# An antibody against the basic face of ribosomal protein bS16

An arginine on a loop of bS16, a protein of the bacterial small ribosomal subunit, reached both chains of the starting antibody Fv. It formed salt bridges with the heavy chain and packed against the light chain. Around it lay more arginines and lysines, some on loops and some on strands.

Target sequence: MPVRIRLRRMGRKKKPFYRIVVVDSRNPRDGKYIESLGHYNPLTEPAEVRIDEEKAFSWLQRGAVPSETALSLLKKVGVLKKWHEKQKRAALIKALSTDENIGTAESTKESAAQPGVSEEEQEQQVD

Starting Fv: VH: QVQLQQPGAELVKPGASVKLSCKASGYTFTNYIMHWVKQRPGHGLEWIGEIYPKDGDTNYNEKIQKKATLTADKSSSTAFMQLSSLTSEDSAVYYCARQDSFGVIDVWGAGTTVTVSS VL: DILLTQSPAILSVSPGERVSFSCRASQSIHDNLHWYQQRTNGSPRLLIKYASESDSGIPSRFSGSGSGTDFTLSINSVESEDIANYYCQQTEDDTLTFGSGTKLEIK

Folding the sequences together gives this model.
């Protein structure tokens, strides 16, 4: 999918803060973006990060691929862990609702959303 | 809890200077940009400039005649704006306002009314 | 510099009516637009940040929308306490600008 999650630099030259944004992967780094998921300021003590979990879950479900830096922030705030647990729960519920079917492994394979973590680690798009 | 305290009024003569204060409390003063905004009676809001108290770096509105010099005292958590060569055009309410860590001005002082009387 | 044009200058409505405030930017500012309320003799108060995100404690009748160059603040059922001036403000670049404001009057 051409949709990615990455950081957009804001603020003055030596006083940056960042928006965590969803973009079409063909857009310039500082170009238009579809939606903001949150903010990150590395210069405060402690560094401040805020991510809208519902928006992040929605875009991850749609197959958005985080950059290495965006993935690190999602992991740091616990959103990535919660999203993976949500995906595991959804797959289990689907498997249970089809336990009268031929193969549980087939339904698990078919019900798996794109495993965004492995694809995200291979695609190193950073700022 | 975040508060910006400003004196209510200053009466000054034309040609004089005045130094307005903005005392911050309830947050780490050095972490956040402080803005100053002018509002003449019956008019809108005009951005004067900003200061980052950690290092004293300033950025001023280039579209207006420079009357202001912004400073900050980290030990007292107080921002200052000195206005010089005052005229009746400078009679206004002057606000200080804090920018949060994500670029939004979220807390305003009550403003200081400066009256320049001849 | 980025210019913000607010229209109309004055809105006069009855209590309970829906009202919309317009802010147009001279160039795209994405969603880097914020709305402030200023009551008579009061300081500006943040209502909406980043075009559509309500600040903490803001009544649900206030909402914001738009992106790029055209932005709208809405009050879905105006109350008498909403009598105020409303300003948009942008943070796309290093030179902050405010719109000229729209005054809300209630008949």

Every structure and binding effect described here was computed, and none was measured. Antibody residues carry H: or L: for the heavy or light chain and are numbered sequentially along each chain. Residues without a prefix, such as that arginine, R12, belong to the target. A script chose the mutations, and each trial was built on and compared with the best design so far, called the parent sequence.

## Polar contacts and their neighbors

Trial 1 made L:N32W in CDR-L1, where the asparagine hydrogen-bonded to R19. Predicted binding for this variant was weaker than for the parent sequence. No reliable binding arrangement emerged, so its contacts could not be read. Tryptophan may have been too bulky for a position so close to the target's strands.

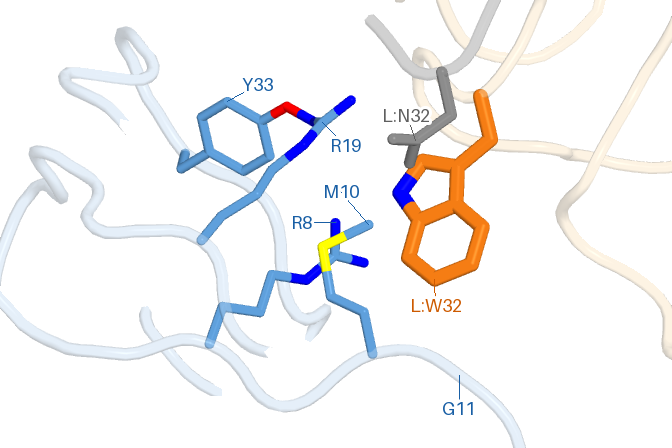
L:N32W near R8, M10 and R19, with the old side chain in gray, the new one in orange and target residues in blue. Throughout, dashed lines are the polar contacts of just the one model drawn; some don't hold up in repeat predictions, and the text doesn't count them.

Trial 2 combined H:D55G/L:E92Y. The CDR-H2 aspartate had a salt bridge to K15, and the CDR-L3 glutamate had one to R8. Carrying both mutations, the binder was predicted to form a far weaker interaction, and its placement became uncertain. Removing two acids that faced a basic surface was a plausible cause, although their separate costs were unknown.

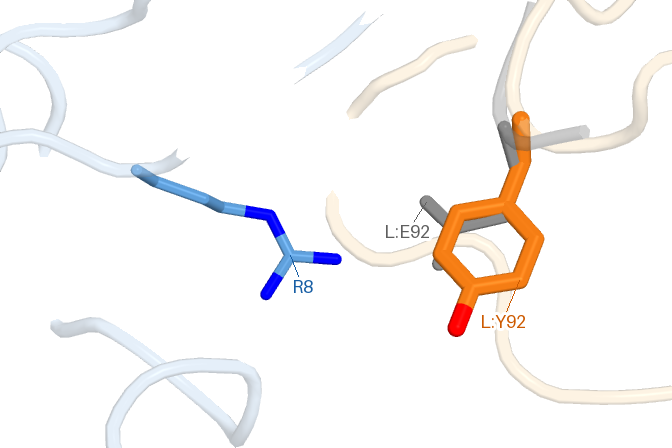
L:E92Y beside R8, with the variant laid onto the earlier design's pose.

Trial 3 paired H:K54V/H:F102Y. The CDR-H2 lysine only grazed L43, while the CDR-H3 phenylalanine packed against H39, Y40, N41, E48 and R50. This variant was expected to bind less tightly than the parent sequence. It settled into no dependable orientation, leaving no contacts to explain the loss.

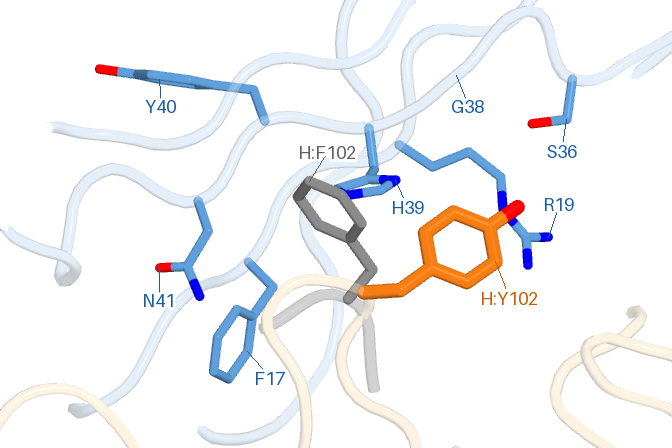
H:F102Y near F17, H39, Y40 and N41.

## The heavy chain's aromatic residues

Trial 4 introduced H:Y52V in CDR-H2, replacing a tyrosine that lay against K15. Computed binding was on par with the parent sequence, which stayed in place. Valine still packed on K15, though H:D57 stopped doing so. Contact with the lysine apparently did not require a ring.

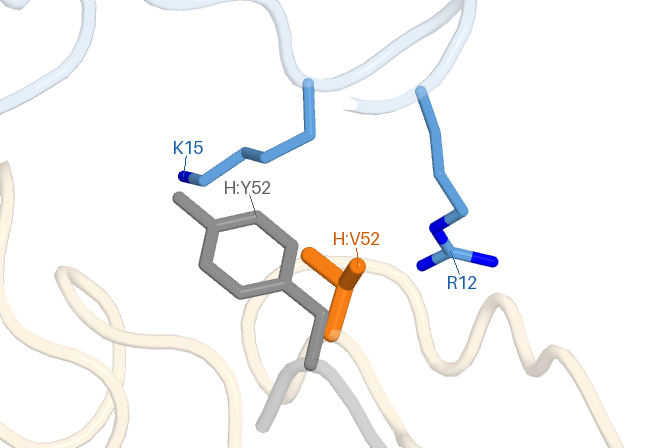
H:Y52V beside R12 and K15.

Trial 5 made H:Y32I/H:F102Y, altering a CDR-H1 tyrosine that hydrogen-bonded to E48 and the phenylalanine lying across H39 and its neighbors. The modelled interaction roughly matched that of the parent sequence, and neither mutation was kept. Isoleucine made no lasting contact, and H:S101 lost its packing on N41. The new tyrosine packed on H39 and R50 and hydrogen-bonded to R50, perhaps offsetting those losses. Its tolerance here cast suspicion on H:K54V in trial 3, without proving the case.

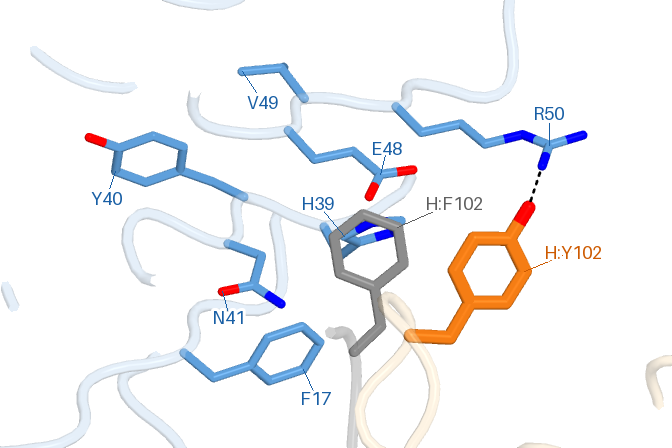
H:F102Y among H39, N41, E48 and R50.

Trial 6 changed the tyrosine against K15 again, with H:Y52R. The variant was predicted to bind about as well as the parent sequence and was not adopted. Arginine packed on K15 despite bringing a like charge close, and H:D57 again lost its packing there. As with valine, some nonpolar contact seemed sufficient, and the nearby aspartates may have softened the repulsion.

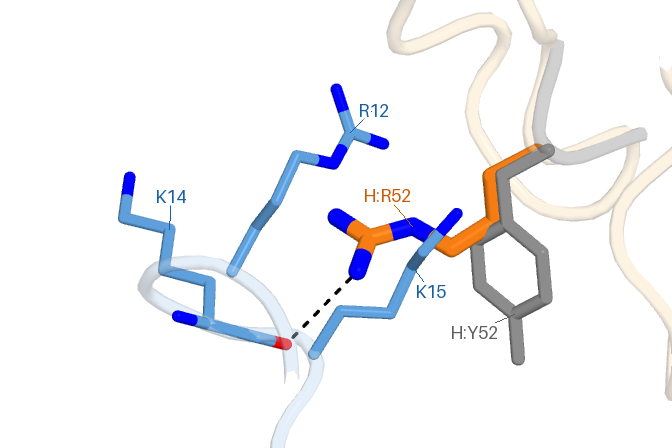
H:Y52R near R12, K14 and K15.

## The light-chain loops and the heavy chain's edge

Trial 7 combined L:H30I/L:D94E. The CDR-L1 histidine packed on K32 and Y33, and the CDR-L3 aspartate on R12. Predicted binding was stronger, and this variant became the parent sequence. Isoleucine rested on Y33 but no longer on K32, while glutamate kept the contact with R12. A nonpolar side chain may have suited the tyrosine ring, and a longer acid the arginine, but neither mutation was tested alone.

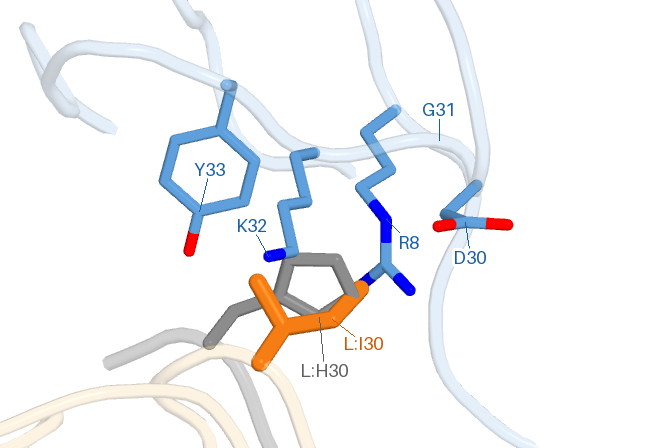
L:H30I beside G31, K32 and Y33.

Trial 8 made H:F102I/L:E92P. In the new parent sequence, the phenylalanine packed only on H39, and the glutamate still paired with R8. With these mutations, the binder was computed to interact more strongly, so both were carried forward. Isoleucine stayed on H39, proline merely brushed G11 and F17, and H:N59 lost its packing on R12. These contacts did not explain the gain, which came despite a lost salt bridge. Proline might have steadied CDR-L3, or isoleucine might have fitted better.

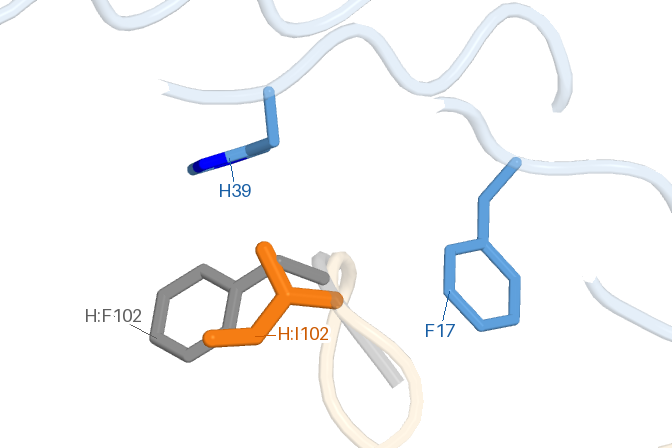
H:F102I next to F17 and H39.

Trial 9 paired H:N31S/L:Y50F. The CDR-H1 asparagine packed on T44 and hydrogen-bonded to the backbone of E45, while the CDR-L2 tyrosine packed on M10 and R19. The variant was expected to bind less tightly than the parent sequence. Serine kept T44 but lost the hydrogen bond, and phenylalanine kept R19 but lost M10. Both side chains had become smaller, and either loss of reach could have been responsible.

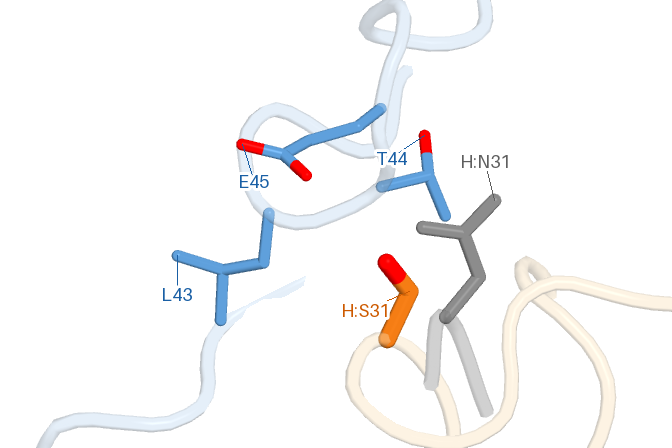
H:N31S beside L43, T44 and E45.

Trial 10 introduced L:N32V/L:P92H. By then the asparagine made only glancing contact with M10 and R19, as the proline did with G11 and F17. Modelled binding was weaker than that of the parent sequence. Valine packed on M10, and histidine found no consistent partner. A nonpolar residue may have been a poor match for the nearby arginines, or the loop may have missed its proline.

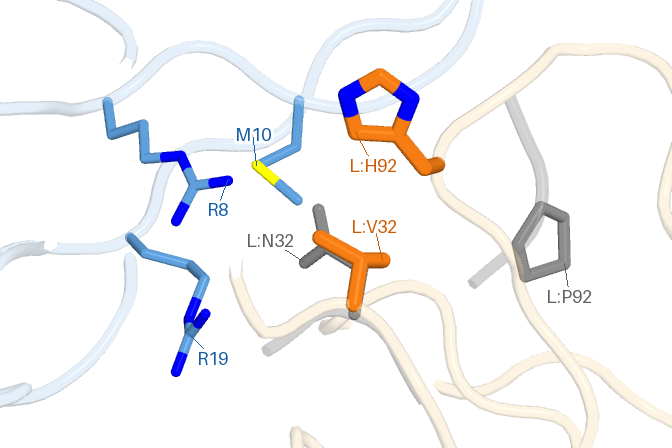
L:N32V/L:P92H near R8, M10 and R19.

## In and around the aspartates

Trial 11 made L:D31F in CDR-L1. The aspartate formed a salt bridge with R19 and both hydrogen-bonded to and packed on Y33. Carrying phenylalanine, the binder was predicted to interact far more weakly than the parent sequence, and it could not be placed reliably. The ring offered neither charge nor a hydrogen-bonding group, which probably accounted for the drop.

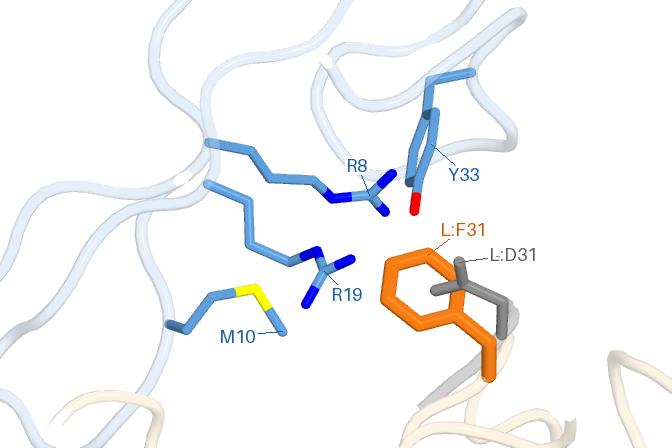
L:D31F among R8, M10, R19 and Y33.

Trial 12 combined H:Y32I/L:D93Y. The tyrosine now packed on T44, and the CDR-L3 aspartate lightly touched G11 and R12. This variant was expected to bind far less tightly than the parent sequence. Isoleucine had no stable contact, and the new tyrosine only skimmed R9, G11 and R12. Elsewhere, H:K54 gained a salt bridge to E45 and L:N32 gained packing on M10, so the contacts poorly explained so large a loss. Removing an acid near R12 was one suspect. H:Y32I had been tolerated in trial 5, but with a different partner mutation and parent sequence.

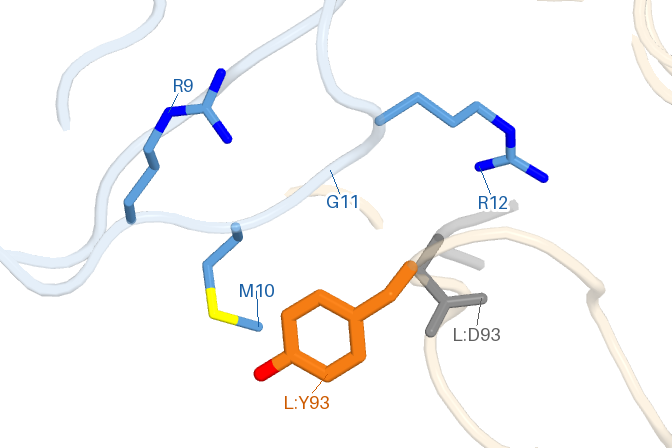
L:D93Y beside R9, G11 and R12.

Trial 13 made H:D55E, lengthening the acid that paired with K15 by one methylene group. Computed binding was far weaker than that of the parent sequence. Glutamate held no steady contact, and H:D57 lost its salt bridge to R12. L:E94 also lost its packing on R12 and its hydrogen bond to the K13 backbone. Charge alone was evidently insufficient, and aspartate's shorter reach probably helped align the loops. That reading also fitted the glycine variant in trial 2.

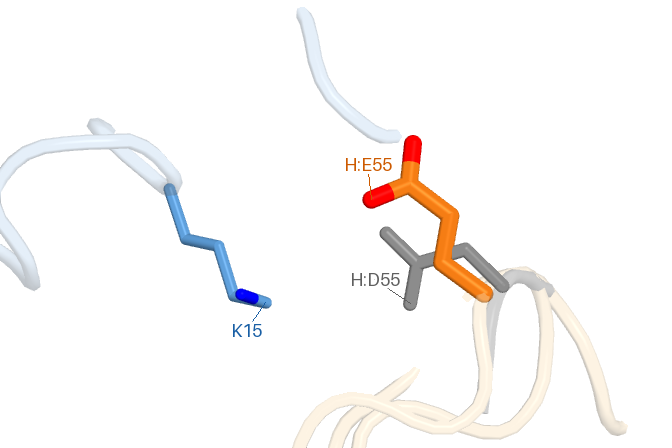
H:D55E beside K15.

Trial 14 introduced L:N32D at the asparagine that grazed M10 and R19. With this mutation, the binder was predicted to interact more strongly than the parent sequence, and the change was kept. Aspartate formed a salt bridge with R8, the arginine that L:E92 had once engaged. It added negative charge with almost no change in shape, which likely suited this basic patch better than tryptophan or valine had.

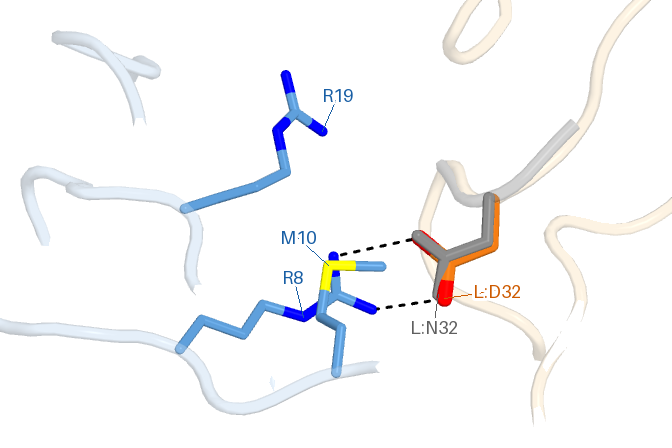
L:N32D among R8, M10 and R19.

## The whole interface

The best design carried H:F102I and L:H30I/L:N32D/L:E92P/L:D94E. It was predicted to bind far more strongly than the starting Fv, with a confidently modelled interface.

Final Fv: VH: QVQLQQPGAELVKPGASVKLSCKASGYTFTNYIMHWVKQRPGHGLEWIGEIYPKDGDTNYNEKIQKKATLTADKSSSTAFMQLSSLTSEDSAVYYCARQDSIGVIDVWGAGTTVTVSS VL: DILLTQSPAILSVSPGERVSFSCRASQSIIDDLHWYQQRTNGSPRLLIKYASESDSGIPSRFSGSGSGTDFTLSINSVESEDIANYYCQQTPDETLTFGSGTKLEIK

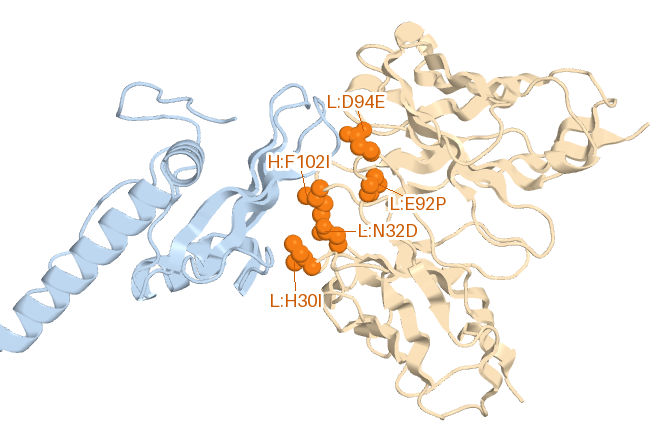
The final complex, with the target in pale blue, the binder in pale orange and side chains that differ from the start as orange spheres.

Above all, the predictions favored well-placed acids. On the strands, L:D31 and L:D32 paired with R8, while L:D31 and L:E53 paired with R19. On the basic loop, H:E50 and H:D57 engaged R12, H:D55 and H:D57 engaged K15, and L:E94 lay against R12. The clearest single-mutation evidence supported aspartate at L:31, L:32 and H:55.

Around those charges, the favored design placed isoleucines at L:30 against Y33 and at H:102 against H39, along with proline at L:92, though all arrived in paired mutations. It retained L:Y50 on M10 and R19, and hydrogen bonds from H:N31 to the E45 backbone and from H:S101 to H39, N41 and E48. H:52 tolerated quite different side chains as long as they packed on K15.

The predictions argued against large aromatics at L:31 and L:32, against lengthening H:D55 and, less certainly, against replacing L:D93. They favored small acids at the right distance from the target's basic residues, with nonpolar packing alongside.